# Mutations in an antibody Fv designed against a DUF3906 protein

The target was a DUF3906 domain-containing protein from Bacillota.

Target sequence: MQWQEVRSIYPDQYVLLEILDSHTEDNIQFVDEVALVRAIQDPDEATKELLKCKNNNIVYHTGQEKISIELRKKPLYRSR

Starting Fv, numbered sequentially along each chain: VH: QVQLQQSGAELVRPGTSVKVSCKASGYTFTHYSIEWIKQRPGQGLEWIGVIDPYDDSTNYNEKFRVKATLTADKSSSTAYMQLSSLTSDDSAVYFCARRDFAYWGQGTLVTVSA VL: DIVMTQAAPSVPVTPGESVSISCRSSKSLEDLFGFIWLFWFLQRPGQSPQVLIYRASNRHSGVPDRFSGSGSGTAFTLRISRVEAEDVGVYYCMQSFSGPRTFGSGTRLEIK

Backbone model:
């Protein structure tokens, strides 16, 4: 489903998702399609779930208009 | 315009059960979980548990896990709390509230009297 | 369970003056995303609690701007400036960060 559909199902709430489709622009992954795994009632649980996420699972808050993930494959340095 | 309307006061005997209702209006019922809170006279507030009417999932305060059963009926936009094996310690006002705690029901007085 | 402590059971105030109500938690209420899961409620006699502040510092819609919340970590303050007669009642803090929601024992605001 689309992220906006998840936001209408669970306004202003933490959710556990599986990323199904995304695109990258300027080293930022924008998530286009997800599977809604479940809502997460407790913010502490949301933190714990995020820290153990594997594969394409993420935890996100539906207050955010878009899902964007900064991709960092290498450190970027100017000089130091 | 969001409203949670609770059922009326209950006077019941020890050892029986009671079911309190909480009817939601003014928003989409399945979008927000319903929280249940106990307040004994002249005392503070105690959280009972939460039900998500989207998938009927529940989470309970361990103190109430065997005392309370939370259910929801999507077709009537109504949440329910059943209290079992009533004792005088269960005499209280019981509130329902939306997950954001911005909207509360008016409270339901339950009195357990021998 | 997170213990919420409101050390003052009551606070007297003269109308027009300011008051602060304190609340402490036994554990930090800040999540990994930077949100602080603390609420302030007012309960007037015979009424349901009404939310004043959510996420520690955000005033709920329709709440006068003389109410403000502040704090971080484990220490939180509700400030009421220019206290009015309608402000009397019991003020509760509550955490929704972890485990069962837990409330402070309440602080009664009394007009002198």
């Amino acid at each position: 489903m689309q992220w906006q559909e998840v936001r209408s199902i669970y306004p202003d709430q933490y959710v556990l998702l599986e990323i199904l489709d995304s695109h990258t622009e300027d080293n930022i992954q924008f998530v286009d399609e997800v599977a809604l795994v479940r809502a997460i009632q407790d913010p502490d649980e949301a933190t714990k779930e995020l820290l153990k996420c594997k594969n394409n699972n993420i935890v996100y808050h539906t207050g955010q208009e878009k899902i964007s993930i900064e991709l960092r494959k290498k450190p970027l340095y100017r000089s130091r | 315009q969001v409203q949670l309307q609770q059922s009326g006061a209950e006077l019941v005997r020890p050892g029986t059960s009671v079911k309190v209702s909480c009817k939601a209006s003014g928003y989409t019922f399945t979008h927000y979980s319903i929280e249940w809170i106990k307040q004994r006279p002249g005392q503070g507030l105690e959280w009972i548990g939460v039900i998500d009417p989207y998938d009927d999932s529940t989470n309970y305060n361990e103190k109430f896990r065997v005392k309370a059963t939370l259910t929801a009926d999507k077709s009537s936009s109504t949440a329910y709390m059943q209290l079992s094996s009533l004792t005088s310690d269960d005499s209280a006002v019981y509130f329902c509230a939306r997950r954001d705690f911005a909207y509360w029901g008016q409270g339901t007085l339950v009195t357990v009297s021998a | 369970d997170i213990v919420m402590t409101q050390a003052a059971p009551s606070v007297p105030v003269t109308p027009g003056e300011s008051v602060s109500i304190s609340c402490r938690s036994s554990k930090s209420l800040e999540d990994l995303f930077g949100f602080i899961w603390l609420f302030w409620f007012l309960q007037r006699p015979g009424q349901s609690p009404q939310v004043l502040i959510y996420r520690a510092s955000n005033r709920h819609s329709g709440v006068p701007d003389r109410f403000s919340g502040s704090g971080s970590g484990t220490a939180f303050t509700l400030r009421i400036s220019r206290v009015e007669a309608e402000d009397v009642g019991v003020y509760y803090c509550m955490q929704s960060f972890s485990g069962p929601r837990t409330f402070g024992s309440g602080t009664r605001l009394e007009i002198k």

All structures and binding outcomes described here were computed rather than measured.

## 1. Light-chain F33L

In the starting design, the first baseline, CDR-L1 Phe33 lay against target Tyr14 and Leu50. Predicted binding was essentially unchanged by F33L, and the mutation was not kept. Leu33 still touched Tyr14 but no longer reached Leu50, suggesting that the latter contact contributed little.

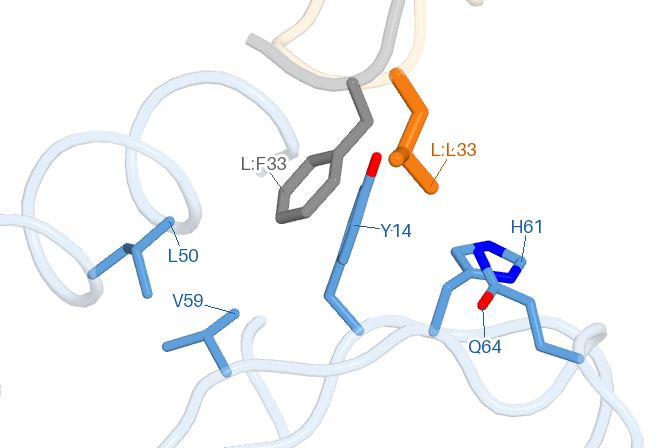
Light-chain F33L, with the old side chain in gray, the new one in orange and target residues, including Tyr14 and Leu50, in blue. Here and below, any dashes link polar atoms that lie close in one sampled model; the discussion ignores those that don't recur across predictions.

## 2. Light-chain W37Q and F97L

Trp37 in CDR-L1 contacted target Tyr14 and Pro43. Phe97 in CDR-L3 rested on the helical residues Pro43 and Asp44, making a backbone-to-backbone hydrogen bond with Asp44.

Predicted affinity was higher, and this mutant became the baseline. Leu97 preserved the contacts of Phe97, while Gln37 touched only Pro43. Light-chain Asp31 and Leu32 now packed against Tyr14, and heavy-chain Asp52 gained a hydrogen bond to target Gln41, although light-chain Arg101 lost its salt bridge to target Asp42. Smaller side chains may have let CDR-L1 settle around Tyr14, but neither mutation was tested alone.

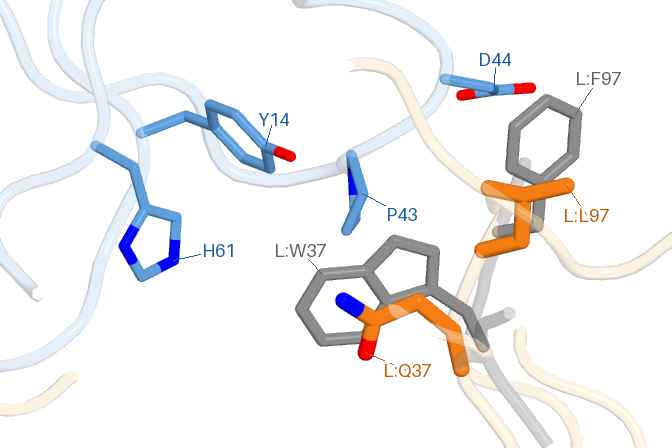
Light-chain W37Q and F97L with target Tyr14, Pro43 and Asp44.

## 3. Light-chain F33Q and R55S

In the new baseline, Phe33 contacted target Tyr14, Tyr60, His61 and Gln64, and its backbone hydrogen-bonded to Tyr14. Arg55 in CDR-L2 formed a salt bridge with target Asp12.

The mutant was a much poorer predicted binder. Gln33 stayed against Tyr14 and Tyr60 and hydrogen-bonded to Gln64 and the His61 backbone, but Ser55 made no lasting contact. Heavy-chain Arg99 also lost its bond to the target Pro11 backbone. Losing the salt bridge, the aromatic packing or both may have outweighed the new polar contacts.

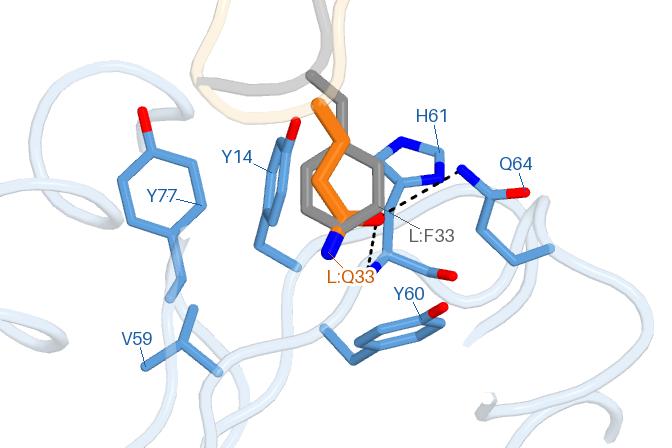
Light-chain F33Q with target Tyr14, Tyr60, His61 and Gln64.

## 4. Heavy-chain S33D

Ser33 in CDR-H1 hydrogen-bonded to Gln41 in a target loop. Aspartate at this position reduced predicted binding. It only grazed target Gln13 and Gln41, and heavy-chain Asp52 also lost its bond to Gln41. A new bond from heavy-chain Asn59 to target Asp42 did not compensate. A second carboxylate near Asp52 probably suited this polar site less well than a small hydroxyl.

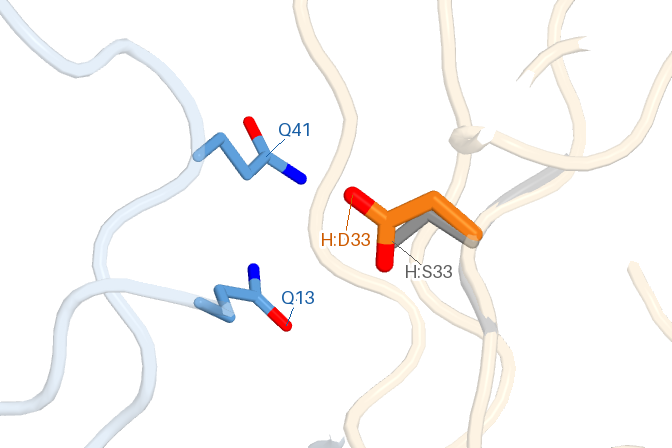
Heavy-chain S33D with target Gln13 and Gln41.

## 5. Light-chain D31H and F35L

Both positions lay in CDR-L1. Asp31 hydrogen-bonded to target Tyr14 and packed against it and Pro43, while Phe35 touched target His61.

Predicted affinity was far lower. His31 retained the aspartate's contacts and added bonds to target Thr47 and the Pro43 backbone, and Leu35 still met His61. However, light-chain Phe33 lost its backbone bond to Tyr14, and heavy-chain Asp52 its bond to Gln41. The bulkier histidine may have displaced the loop, though a cost from Leu35 could not be excluded.

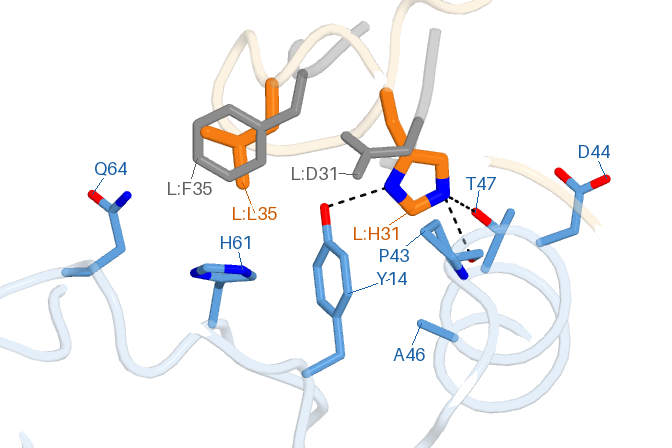
Light-chain D31H and F35L with target Tyr14, Pro43, Thr47 and His61.

## 6. Heavy-chain V50L

Val50 in CDR-H2 made only marginal contact with target Gln41. V50L improved predicted binding and was carried into the baseline, joining light-chain W37Q and F97L. Leu50 packed against Gln41 with no other contact changing, so its extra length probably filled a gap without disturbing the surrounding hydrogen bonds.

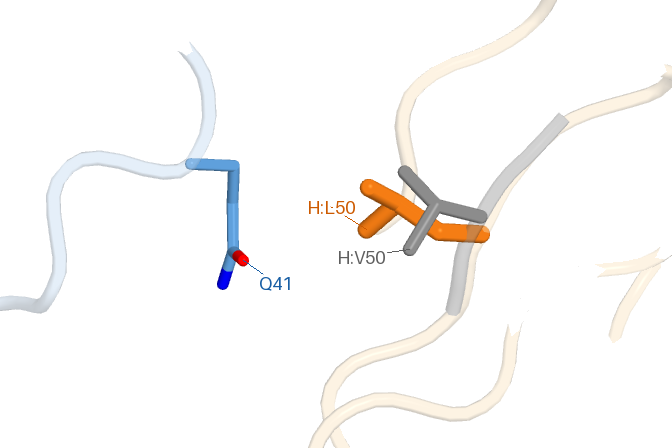
Heavy-chain V50L with target Gln41.

## 7. Heavy-chain R99S

Arg99 in CDR-H3 hydrogen-bonded to the backbone of target Pro11 and Asp12, and both bonded to and lay against Gln13. With serine here, predicted binding was greatly reduced, and the complex could not be modelled reliably. Serine presumably lacked the reach and the hydrogen-bond donors with which arginine held this loop.

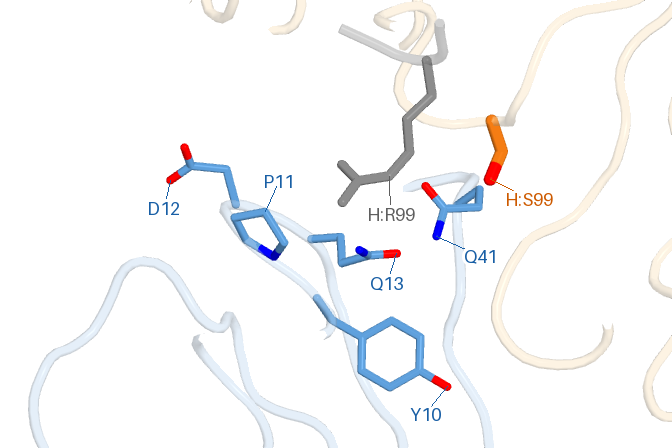
Heavy-chain R99S with target Pro11, Asp12 and Gln13.

## 8. Heavy-chain D55E and light-chain S98N

Asp55 in CDR-H2 had no persistent target contact, whereas Ser98 in CDR-L3 hydrogen-bonded to target Asp44.

This mutant was a poorer predicted binder. Glu55 reached target Tyr10 and Arg38 and hydrogen-bonded to Tyr10 and the Ala39 backbone, while light-chain Lys27 gained a salt bridge to Asp44. Asn98 only brushed Asp42 and Asp44. The asparagine may have fitted poorly, or burying Glu55 may have cost more than its contacts returned.

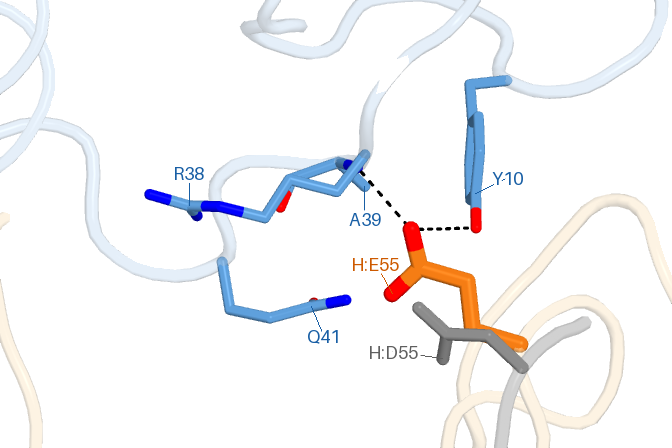
Heavy-chain D55E with target Tyr10, Arg38 and Ala39.

## 9. Heavy-chain H31K

His31 in CDR-H1 hydrogen-bonded to the backbone of target Ser8 and lay against Ser8, Ile9 and Pro11. H31K left predicted affinity about the same and was not adopted. Lys31 preserved the hydrogen bond and the Pro11 contact, so the packing against Ser8 and Ile9 appeared dispensable.

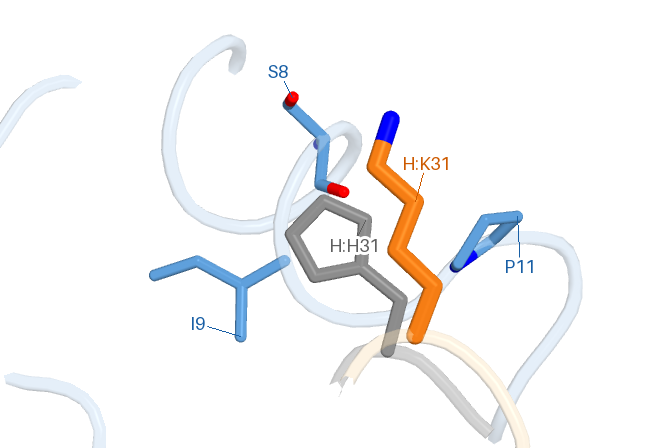
Heavy-chain H31K with target Ser8, Ile9 and Pro11.

## 10. Heavy-chain L50K and Y54I

In CDR-H2, Leu50 rested against target Gln41, and Tyr54 against target Ile9 and Tyr10.

Predicted affinity fell sharply. Lys50 formed salt bridges with target Asp42 and Glu45, but Ile54 had no stable contact. Heavy-chain His31, Ser33 and Asp52 lost their hydrogen bonds to Ser8, Gln41 and Tyr10, respectively. Either the new charge pairs or the missing aromatic ring may have shifted the heavy chain out of position.

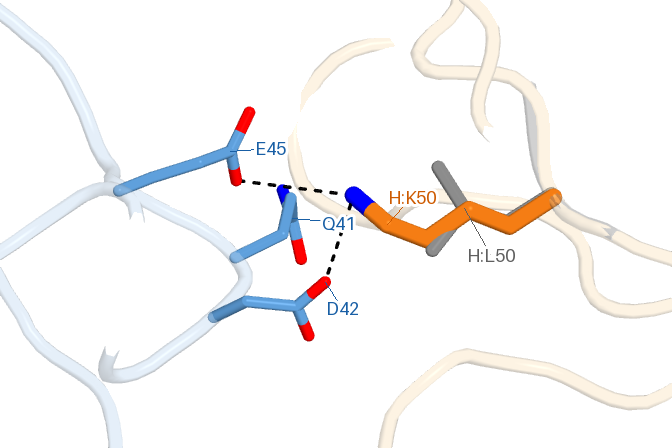
Heavy-chain L50K with target Gln41, Asp42 and Glu45, with the earlier binder superimposed on the new pose.

## 11. Light-chain L97P

Leu97 packed against target Pro43 and Asp44 and shared a main-chain hydrogen bond with Asp44. The proline mutant was a far poorer predicted binder, with no dependable pose. Proline lacks an amide hydrogen and restricts the backbone, so it probably disrupted the CDR-L3 geometry that both phenylalanine and leucine had supported.

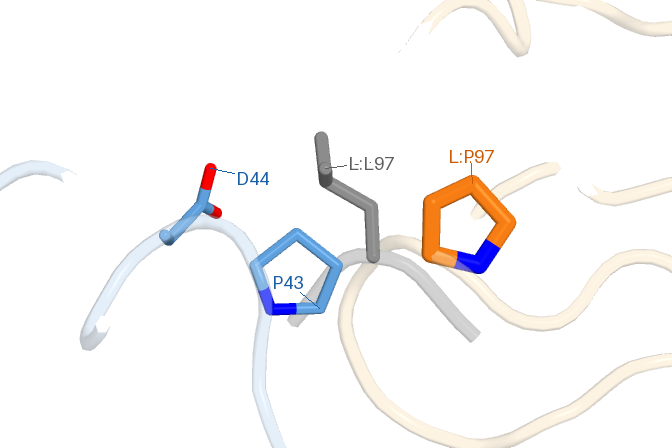
Light-chain L97P with target Pro43 and Asp44.

## 12. Heavy-chain D52F and D55R

Asp52 in CDR-H2 lay against target Tyr10 and hydrogen-bonded to Tyr10 and Gln41, while Asp55 made no consistent contact.

Predicted binding was severely reduced, and the mutant's placement on the target was uncertain. Phenylalanine could not have reproduced the side-chain hydrogen bonds of Asp52, and Arg55 may have been repelled by target Arg38. Their effects were not separated.

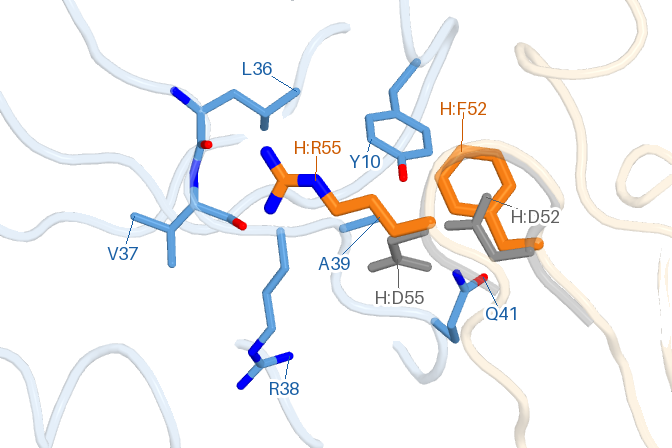
Heavy-chain D52F and D55R superimposed on the earlier pose, with target Tyr10, Arg38 and Gln41.

## 13. Heavy-chain T30S and light-chain F35Y

Thr30 in CDR-H1 scarcely touched target Ile9, and Phe35 in CDR-L1 contacted target His61. Predicted binding was comparable to the baseline, which was retained. Ser30 remained peripheral, while Tyr35 kept the His61 contact and added a hydrogen bond to target Gln64. That bond may simply have replaced one with water.

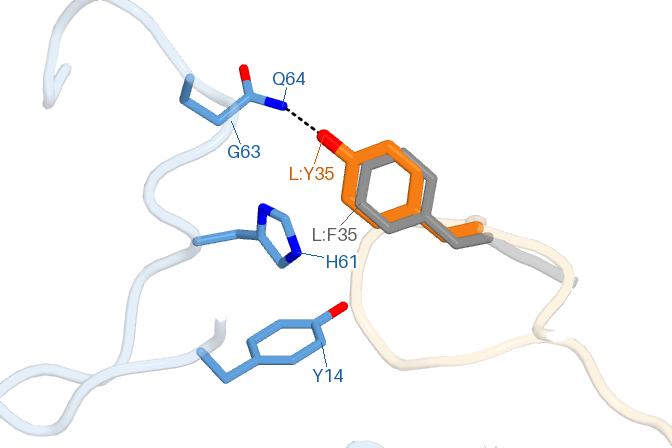
Light-chain F35Y with target His61 and Gln64.

## 14. Light-chain D31L

Asp31 sat against target Tyr14 and Pro43, hydrogen-bonding to the tyrosine. Leucine gave a much lower predicted affinity. It preserved the packing but not the bond. Light-chain Leu32 replaced Phe33 as the backbone partner of Tyr14, and heavy-chain Ser33 and Asp52 lost their bonds to target Gln41, which bonded to heavy-chain Ser57 instead. Since histidine had kept the Tyr14 bond in a mutant that also fared badly, the size and charge of aspartate probably mattered too.

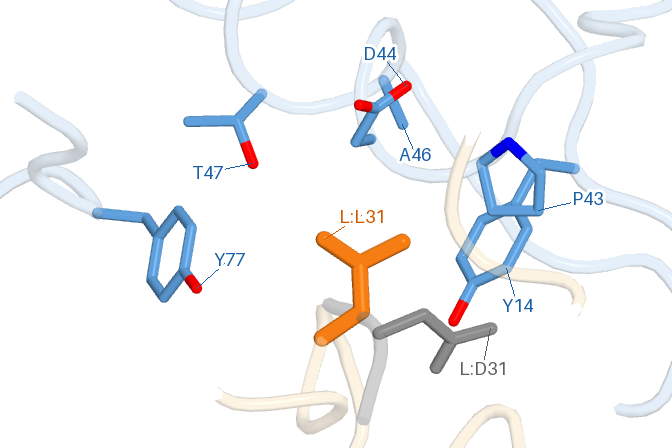
Light-chain D31L with target Tyr14 and Pro43.

## 15. Heavy-chain Y32F and light-chain S98N

Tyr32 in CDR-H1 packed against target Pro11, and Ser98 bonded to target Asp44.

The mutant was a markedly poorer predicted binder and yielded no trustworthy pose. The contacts did not explain so large a loss, since phenylalanine retains the ring and mutant 8 had held a pose with Asn98.

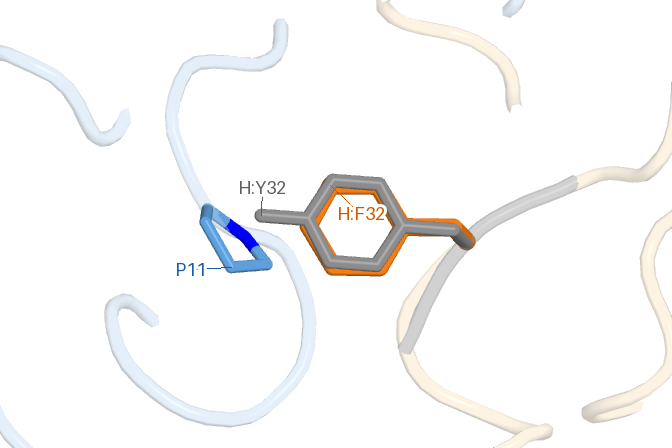
Heavy-chain Y32F superimposed on the earlier pose, with target Pro11.

## 16. Light-chain F33W and Q37L

In CDR-L1, Phe33 contacted target Tyr14, Tyr60, His61 and Gln64, and Gln37 touched target Pro43.

Predicted affinity was much lower. Trp33 stayed on Tyr14 but lost its backbone bond there and otherwise met target Ala46, Thr47, Leu50 and Val59. Leu37 still touched Pro43, while heavy-chain Ser33 lost its bond to Gln41. The larger ring may have rearranged the loop, although removing the polar Gln37 could also have contributed.

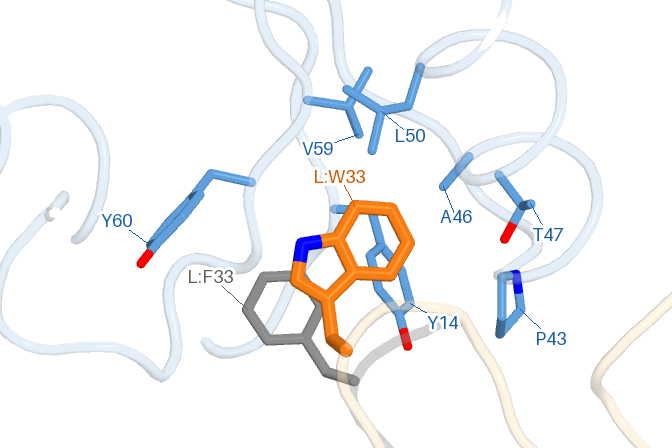
Light-chain F33W with target Tyr14, Ala46, Thr47, Leu50 and Val59.

## 17. Light-chain S98A

The CDR-L3 residue Ser98 hydrogen-bonded to target Asp44. Predicted binding was effectively unchanged with alanine, and serine was retained. Ala98 made only slight contact with Asp42 and Asp44, implying that the bond was expendable. Any penalty from asparagine here would therefore more likely have come from its size or shape.

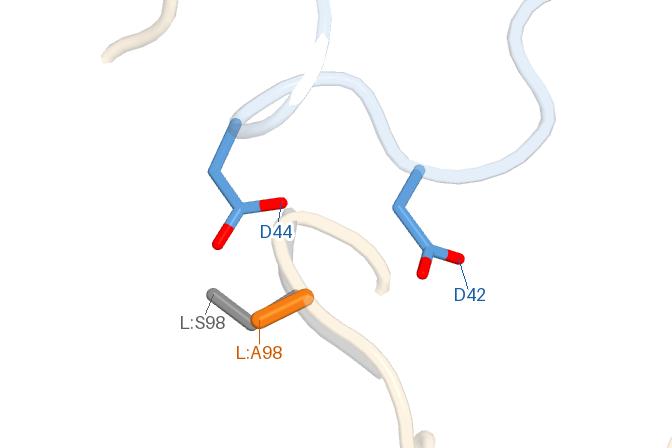
Light-chain S98A with target Asp42 and Asp44.

## 18. Light-chain S98N and R101P

In CDR-L3, Ser98 bonded to target Asp44, and Arg101 to the backbone of target Gln41.

Predicted binding was strongly reduced, and no reliable complex emerged. Proline removed the arginine's hydrogen-bond donors and may have distorted the loop. Asn98 could have shared the blame, as every mutant containing it fared worse, though it was never tested alone.

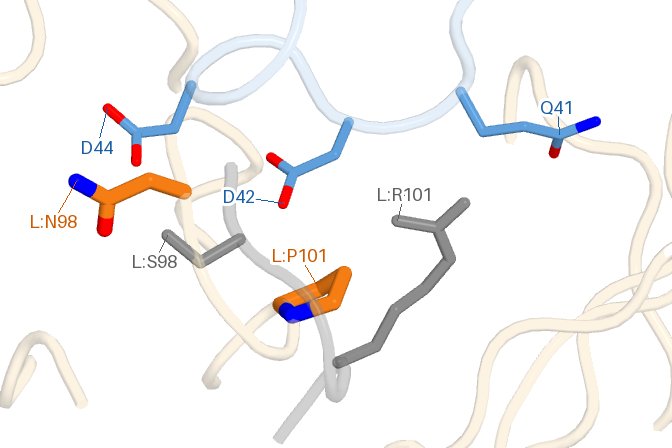
Light-chain S98N and R101P with target Gln41, Asp42 and Asp44.

## The final design and what the predictions favored

The best design was mutant 6, combining light-chain W37Q and F97L with heavy-chain V50L. Its interface was modelled with confidence, and its predicted affinity was far higher than that of the starting Fv.

Final sequence: VH: QVQLQQSGAELVRPGTSVKVSCKASGYTFTHYSIEWIKQRPGQGLEWIGLIDPYDDSTNYNEKFRVKATLTADKSSSTAYMQLSSLTSDDSAVYFCARRDFAYWGQGTLVTVSA VL: DIVMTQAAPSVPVTPGESVSISCRSSKSLEDLFGFIQLFWFLQRPGQSPQVLIYRASNRHSGVPDRFSGSGSGTAFTLRISRVEAEDVGVYYCMQSLSGPRTFGSGTRLEIK

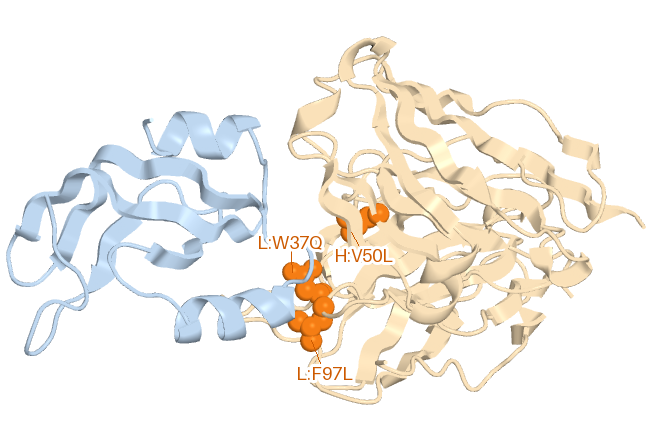
The final complex, with the target in pale blue, the binder in pale orange, and light-chain W37Q and F97L and heavy-chain V50L as orange spheres.

On the heavy chain, the predictions favored Arg99 as a long hydrogen-bond donor to the target's Pro11–Gln13 loop. Target Gln41 was best met by a small hydroxyl at position 33, leucine at 50 and a compact acceptor, Asp52, which also bonded to target Tyr10. Tyr32 and Tyr54 supplied aromatic packing against target Ile9–Pro11, although their individual importance was not established.

On the light chain, they favored Asp31 at target Tyr14, beside a medium-sized hydrophobic residue at 33, and the smaller Gln37 and Leu97 together against target Pro43. Position 97 appeared to need a backbone free to bond with target Asp44. Arg55 and Arg101, facing target Asp12 and the Gln41 backbone, seemed worth keeping, on evidence from paired mutations only. Heavy-chain positions 30 and 31 and light-chain positions 35 and 98 tolerated some substitutions.

The predictions argued against shortening heavy-chain Arg99, adding charge beside target Gln41, placing leucine at light-chain 31 or introducing proline into CDR-L3. New hydrogen bonds and salt bridges did not rescue mutants that disturbed the existing contacts around target Tyr14 and Gln41.